The target is a JAB domain-containing protein from Xanthomonas.

Target sequence: MGGLPIHSPDQAGSYLVARCAHLSHEVFGVVFLDNKHHILATEHLFSGTIDGCDVHPRVVAKRALDLNAVAVILFHNHPSGNPEPSEADRKVTQHLQEALGLLDIRVLDHLVIGGRQHTSLAARGWV

Starting binder sequence: MLSARERRRRRFIDMVYFFRDLLRESGGDDEEFIRRLLRLFRKQLKLYQPAEVADSYSFDELKRILENFRDEDVPKYEQ

Folding the sequences together gives this model.
């Protein structure tokens, strides 16, 4: 999976469910991708409460540049098992799109993981 | 209430500070990172000034622009 490209929300979802399904706390992370959408790294960058103030675009940007990523997939989990995105999730996505866009780094999607389920913000037209 | 001109000025200022902070966090010892960052900054400058002006800056000059930038350097009215 690490060397294979990601082309769809279902591929990304399956990958992230496997990594997040057991977590008992909220984690926000980033899948960093190269120009062929191969995974360069998957990192849990923030934990605890998720809102616009707690996710720092500079941290994501620095890491993306260090890895030579040209695209990212955002993700976080809801320990409740409910994969429904919140308004805070949408706002964080917008903030990151704006900041990373200055660096020509595309946010392809944001996946909300709830147990063994996932919701793609891109499939909802919100990315 | 902000005018379209003032919103553009604020976007420019925010963009410059974003690049400045990334440059400061690099620590100054990763030449490849700095070069990539300055190329991206030049690309953003072209949205606000003629391309030949943005292309005329050396990397050292781009770095000095980021390091020395203040809000006062951007006029509130177009000259």
């Amino acid at each position: 999976m690490g060397g294979l490209p990601i082309h769809s929300p279902d591929q990304a979802g399956s990958y992230l469910v496997a990594r997040c399904a057991h977590l008992s706390h909220e984690v926000f992370g980033v899948v960093f991708l190269d120009n062929k959408h191969h995974i360069l790294a998957t990192e849990h960058l923030f934990s605890g409460t998720i809102d616009g103030c707690d996710v720092h675009p500079r941290v994501v940007a620095k890491r993306a540049l260090d890895l030579n990523a040209v695209a990212v997939i955002l993700f976080h989990n809801h320990p409740s098992g409910n994969p429904e995105p919140s308004e805070a999730d949408r706002k964080v996505t917008q903030h990151l799109q704006e900041a990373l866009g200055l660096l020509d780094i595309r946010v392809l999607d944001h996946l909300v993981i709830g147990g063994r389920q996932h919701t793609s913000l891109a499939a909802r037209g919100w990315v | 209430m902000l005018s379209a001109r003032e919103r553009r000025r604020r976007r420019f200022i925010d963009m410059v500070y974003f690049f400045r902070d990334l440059l400061r966090e690099s620590g100054g010892d990763d030449e490849e990172f700095i070069r990539r960052l300055l190329r991206l900054f030049r690309k953003q400058l072209k949205l606000y000034q003629p391309a030949e002006v943005a292309d005329s800056y050396s990397f050292d000059e781009l770095k000095r622009i980021l390091e020395n930038f203040r809000d006062e350097d951007v006029p509130k009215y177009e000259q």

Every structure and binding outcome here is a computed prediction, not a measurement.

What happens when the binder's first helix receives F18W+L22N? In the starting design, F18 rests against the target's R58, A99, L102 and L103, while L22 meets the target's R58, K62 and L103.

Result: Predicted affinity falls sharply, and the starting design remains the running best. The variant has no reliable placement on the target. Tryptophan may be too bulky, and polar asparagine may be a poor partner for a leucine-rich surface, but the two effects cannot be separated.

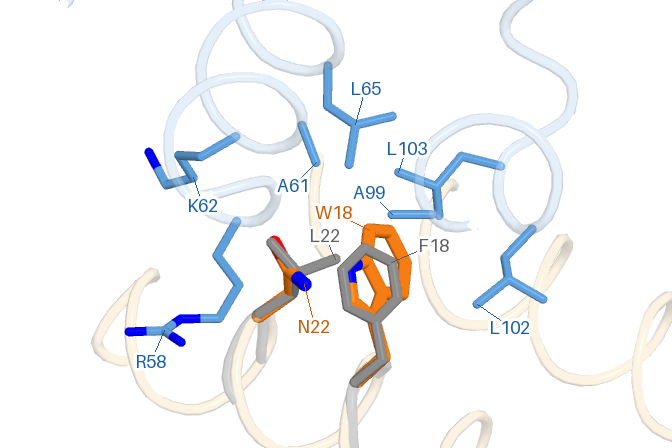
F18W+L22N overlaid on the earlier pose, with old side chains in gray, new ones in orange, and target residues including R58, K62, L102 and L103 in blue. Throughout, dashed lines are the polar contacts of just the one model drawn; the text counts only contacts that most of the models share.

How does the second helix respond to F33E+L40R? The binder's F33 lies against target K62 and L65, and its L40 touches target L103.

Result: The pair is predicted to weaken binding greatly and is dropped. The modeled complex is too uncertain to show new contacts. Both mutations put a charge where a hydrophobic side chain meets a target leucine, so the cost of burying charge is a likely factor.

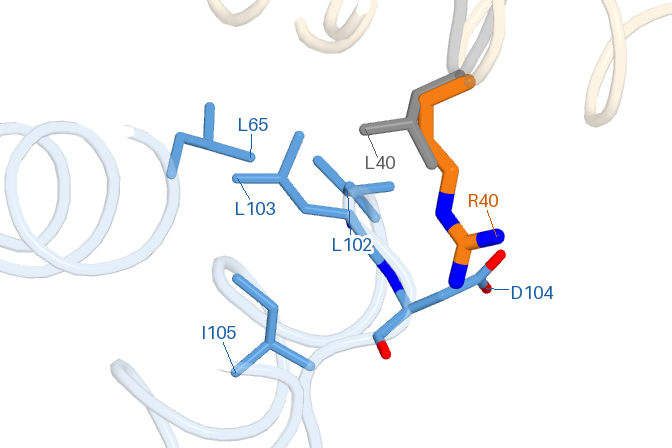
L40R superimposed on the earlier pose, near target L65, L102, L103, D104 and I105.

What about M15I+D21W, back on the first helix? The binder's M15 contacts target L102, and its D21 sits against target R58.

Result: Predicted affinity falls steeply, so neither mutation is kept. No dependable binding arrangement emerges. Replacing a small acid beside an arginine with a large ring could be costly, as could trading flexible methionine for stiffer isoleucine.

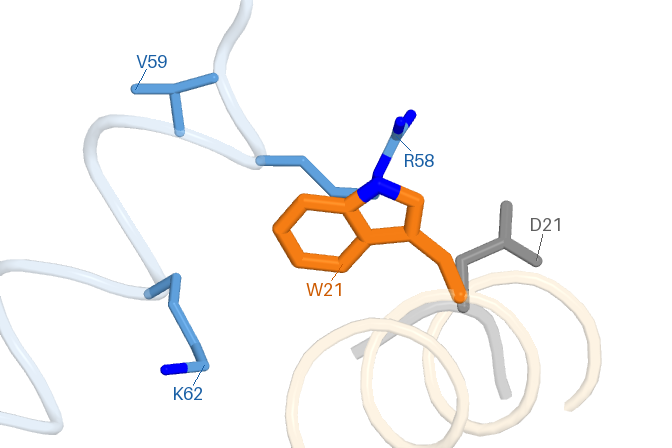
D21W laid over the earlier pose, beside target R58, V59 and K62.

Does side-chain shape matter in L40I? The binder's L40 touches target L103, and isoleucine offers the same atoms with a different branch point.

Result: This mutation is predicted to weaken binding substantially, and the starting design stays in place. The variant cannot be positioned with any certainty. Isoleucine branches right next to the backbone, which may put bulk where the helix has little room against the target.

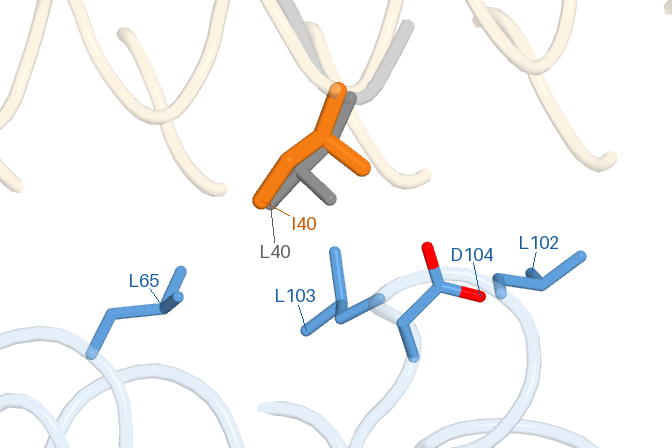
L40I with target L65, L102, L103 and D104.

What does E25A do? The binder's E25, on the first helix, leans against target R58 and forms a salt bridge with it.

Result: Predicted affinity rises sharply, and this design becomes the running best. A25 contacts target K62 instead, and the salt bridge is gone. Alanine favors helices and may let this one settle more comfortably against the target. An exposed salt bridge often earns little, since both partners interact well with water anyway.

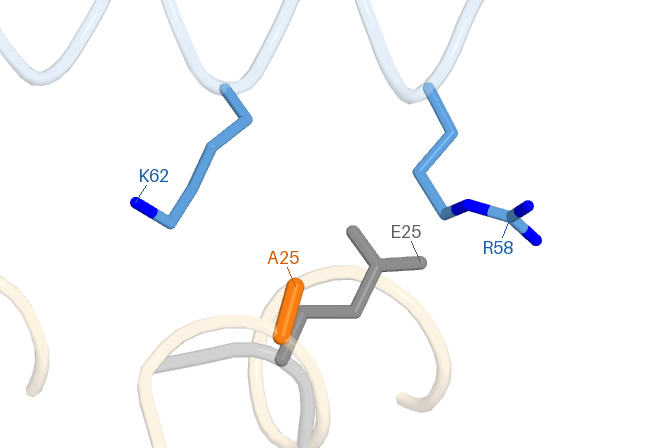
E25A beside target R58 and K62.

With A25 in place, how does F19M+L22F fare? The binder's F19 covers target L102 and L103, while its L22 now nestles among target R58, A61, K62 and L103.

Result: There is a large fall in predicted affinity, and the pair is discarded. The model offers no trustworthy view of the new contacts. Phenylalanine may overfill the space at binder position 22, or methionine may fail to replace the broad ring at 19.

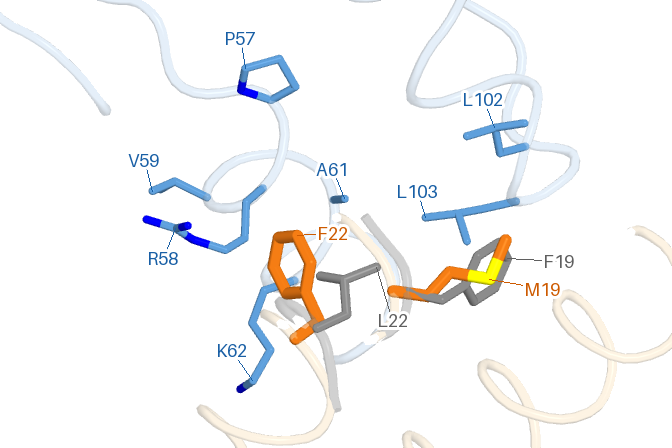
F19M+L22F overlaid on the earlier pose, with target residues including R58, A61, K62, L102 and L103.

What comes of L47H, farther along the second helix? The binder's L47 makes no consistent contact with the target.

Result: Predicted affinity falls, so leucine stays. H47 has no lasting contact either, although binder Q44 gains a hydrogen bond to the backbone of target L102. The contacts do not explain the loss.

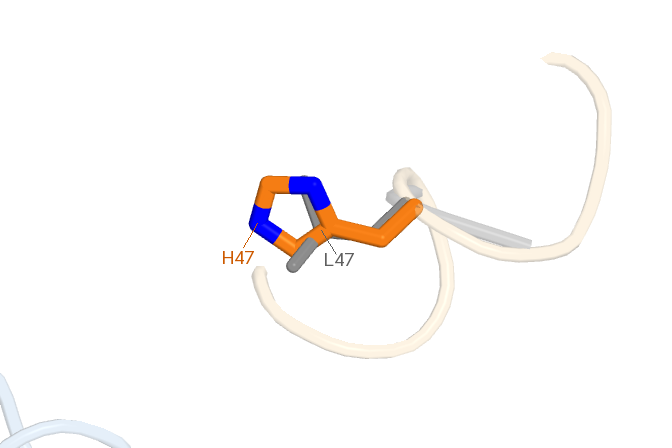
L47H, with no target residue near enough to show.

Where does R20Q+A25E lead? The binder's R20 has no regular partner on the target, and its A25, which here returns to glutamate, touches target K62.

Result: The combination is predicted to weaken binding markedly, and the running best is unchanged. Neither new residue holds a target contact, the binder shifts, and its F18 loses touch with target A61. Glutamate is the likelier cause, given the effect of E25A alone, though R20Q may contribute.

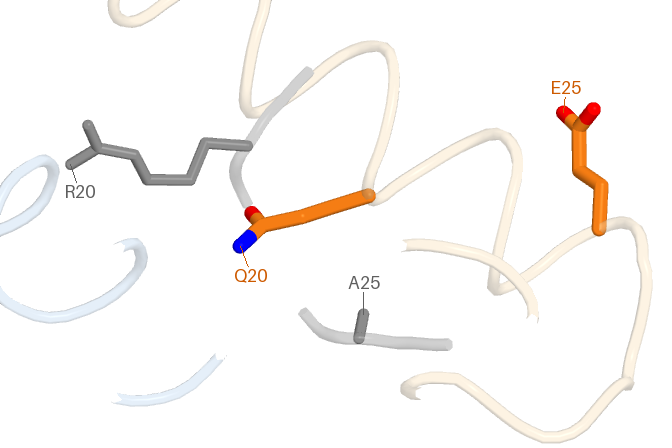
R20Q+A25E, with the old binder superimposed on the new pose and no target residue within drawing range.

How does R10Q+L40A compare? The binder's R10, on the first helix, has no persistent target contact, while its L40 meets target L103.

Result: Predicted affinity rises, and both mutations join E25A in the running best. A40 still reaches target L103, and binder F33 adds a contact with target D66. Binder R36 now lies against target L65, exchanging a hydrogen bond to that residue's backbone for one to the backbone of target A69. A smaller residue at 40 may let the second helix seat better, but this design alone cannot divide the credit.

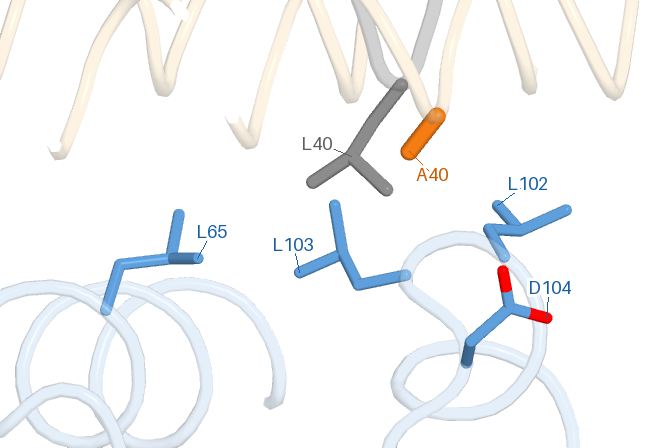
L40A with target L65, L102, L103 and D104.

What if A40L restores the leucine while Q10 stays? The binder's A40 currently rests on target L103.

Result: The reversal is predicted to weaken binding greatly, so alanine is retained. Leucine also touches target L103, but binder R36 loses its new contacts and resumes its hydrogen bond to the backbone of target L65. This isolates the benefit of A40 and suggests that leucine props the helix in a less favorable position.

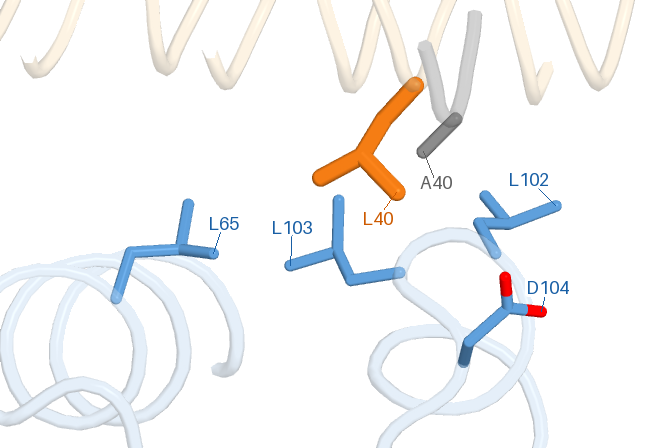
A40L among target L65, L102, L103 and D104.

What is the effect of F33R? The binder's F33 ring spans target K62, L65 and D66, a patch with positive, hydrophobic and negative parts.

Result: Predicted affinity falls, and F33 stays. Arginine touches target L65 and D66 and makes a salt bridge with D66, but gives up the contact with K62. The new charge pair apparently does not repay the loss of a ring that can lie along the lysine's carbon chain.

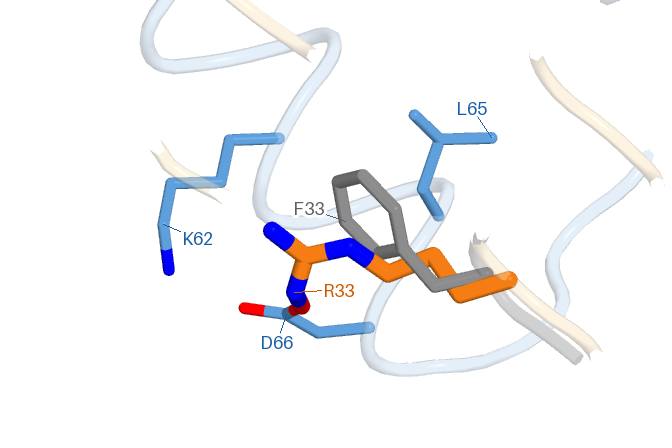
F33R beside target K62, L65 and D66.

How do smaller hydrophobic residues perform in F18L+F19V? Both binder rings contact target L102 and L103, and F18 also reaches target A61 and A99.

Result: Predicted affinity falls a long way, and both phenylalanines are kept. The binder's position on the target becomes uncertain. Leucine and valine probably cover this patch less fully than two aromatic rings, although either mutation could account for most of the loss.

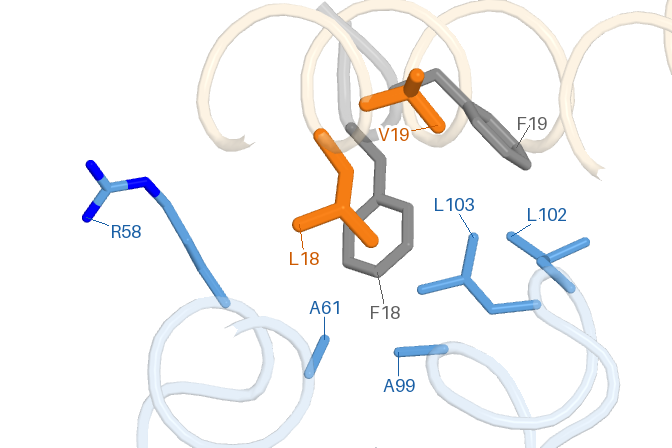
F18L+F19V with target R58, A61, A99, L102 and L103.

And F18W+L22E? The binder's F18 and L22 share target A61 and L103, with F18 extending to target A99 and L102, and L22 to target R58 and K62.

Result: This design is predicted to weaken binding severely and is set aside. It yields no convincing bound arrangement. Glutamate has positive neighbors here, but it would also face nonpolar ones, which may make its charge expensive to bury. The larger tryptophan is again a possible contributor.

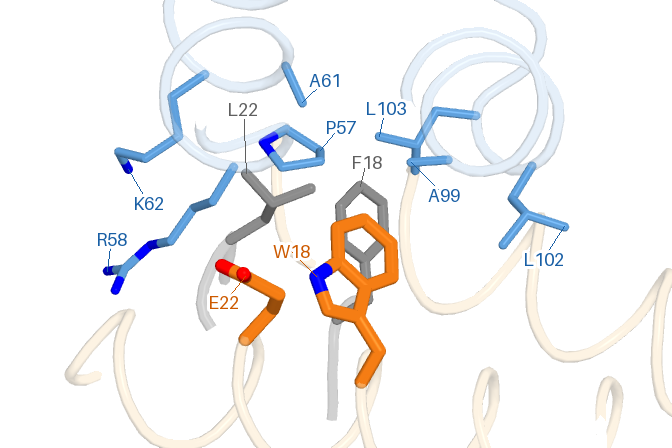
F18W+L22E with target residues including R58, A61, K62, L102 and L103.

What follows from changing both helices with F18L+Q44G? The binder's F18 sits against target A61, A99, L102 and L103, and its Q44 also touches target L102.

Result: Predicted affinity falls heavily, leaving the running best as it is. L18 contacts only target R58, and G44 just grazes target L102. Binder F33 loses target K62 and D66, while binder D30 is no longer close to the like-charged D66. Reduced hydrophobic coverage is a plausible cause, and glycine may also loosen the second helix.

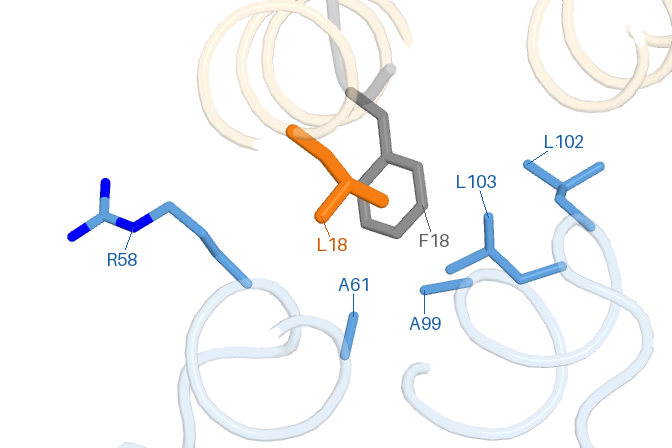
F18L near target R58, A61, A99, L102 and L103.

What does R36V change? The binder's R36 runs along target L65 and forms hydrogen bonds with target N68 and the backbone of A69, both in a loop.

Result: The mutation is predicted to weaken binding by a wide margin and is not carried forward. Valine only brushes target L65, and the hydrogen bonds disappear. The site seems to reward arginine's combination of a long carbon chain and a polar tip.

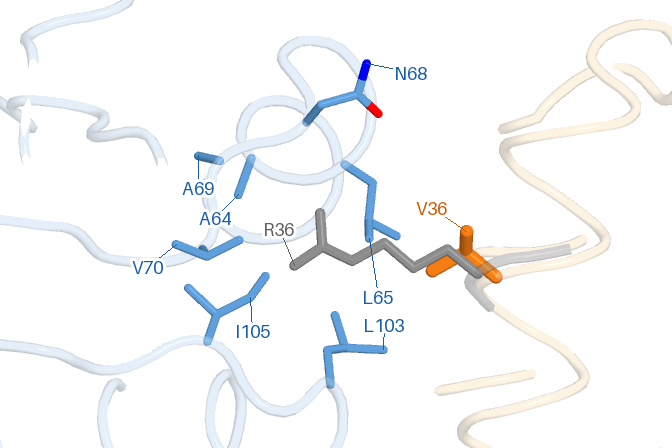
R36V with target residues including L65, N68 and A69.

How does the target receive Q44M? The binder's Q44 is a polar residue resting against hydrophobic target L102, and methionine is a nonpolar alternative of similar length.

Result: Predicted affinity falls, so glutamine remains. M44 finds no stable target contact, and binder K43 no longer lies snugly against target D104. Glutamine may help position this stretch of helix in a way that methionine does not.

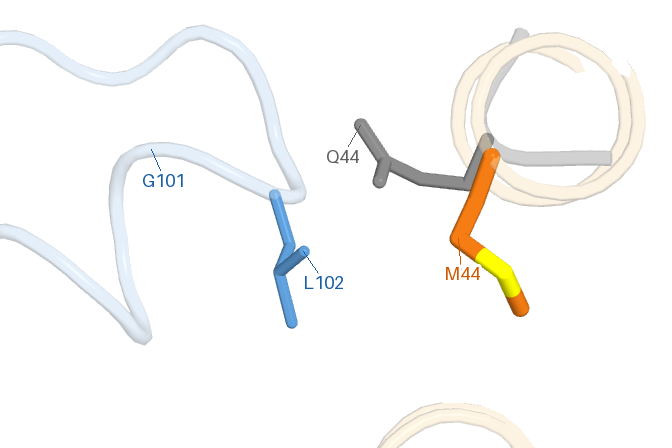
Q44M beside target G101 and L102.

Does the choice of positive charge matter in K43R? The binder's K43 lies against target D104 and forms a salt bridge with it.

Result: Predicted affinity is essentially unchanged, and the running best keeps lysine. Arginine preserves both the contact and the salt bridge, suggesting that either long, positive side chain serves here.

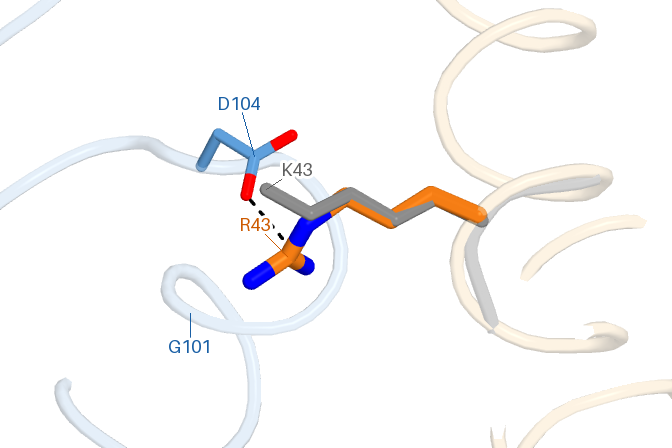
K43R with target G101 and D104.

What happens with F12M? The binder's F12 is on the first helix and has no sustained contact with the target.

Result: Predicted binding stays about level, and the mutation is not adopted. M12 likewise has no regular target partner. Binder E32 gains a hydrogen bond to target N68, with no evident net benefit.

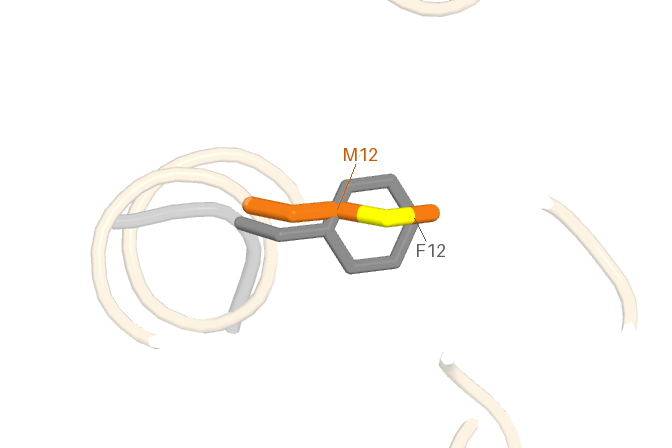
F12M, with no target residue close enough to appear.

What about S58T in a binder loop? The binder's S58 makes no enduring target contact, and threonine adds a methyl group while keeping the hydroxyl.

Result: Predicted affinity holds roughly steady, and serine stays. T58 does not engage the target consistently either, which probably explains the tolerance.

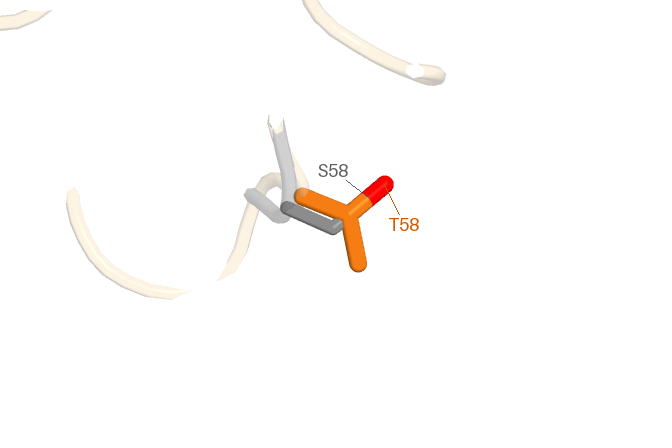
S58T, with no target residue near enough to draw.

The best design overall is R10Q+E25A+L40A. Its predicted affinity is far above that of the starting design, and its interface is modeled with confidence.

Final binder sequence: MLSARERRRQRFIDMVYFFRDLLRASGGDDEEFIRRLLRAFRKQLKLYQPAEVADSYSFDELKRILENFRDEDVPKYEQ

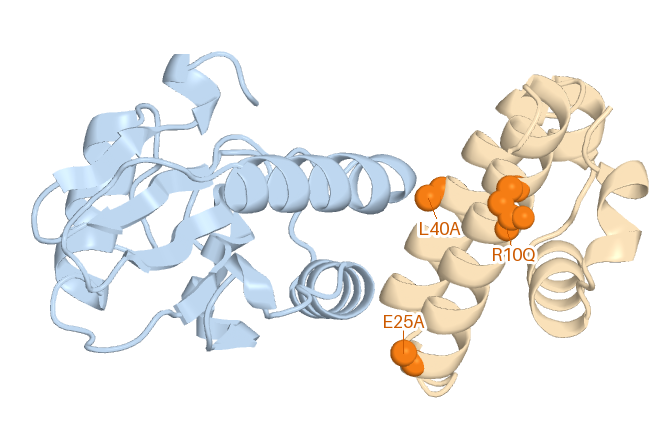
The whole final complex, with the target in pale blue, the binder in pale orange, and side chains that differ from the start as orange spheres.

The predictions favor a binder that covers the target's L102 and L103, along with A61 and A99, with well-fitted hydrophobic side chains. On the binder's first helix, that means aromatic F18 and F19, leucine at 22 and flexible M15, with D21 alongside target R58. These positions are mutated only in pairs, so the evidence supports the group more firmly than any one member.

On the binder's second helix, the predictions favor a ring at 33 across target K62, L65 and D66, and an arginine at 36 that reaches the target loop at N68 and A69. Binder position 43 can use lysine or arginine to pair with target D104, while position 44 does better with glutamine than methionine beside target L102. At binder positions 25 and 40, facing target K62 and L103, alanine is preferred, probably because it leaves room for the surrounding residues to fit.

The changes to avoid, by these predictions, are added bulk at binder positions 25 and 40, polar or charged replacements within the hydrophobic patch, resizing its central side chains, and shortening R36. Even L47, with no consistent target contact, is better left as leucine than changed to histidine. Salt bridges alone are a poor guide: at both 25 and 33, the predictions favor a nonpolar side chain that fits over a charged one that finds a partner.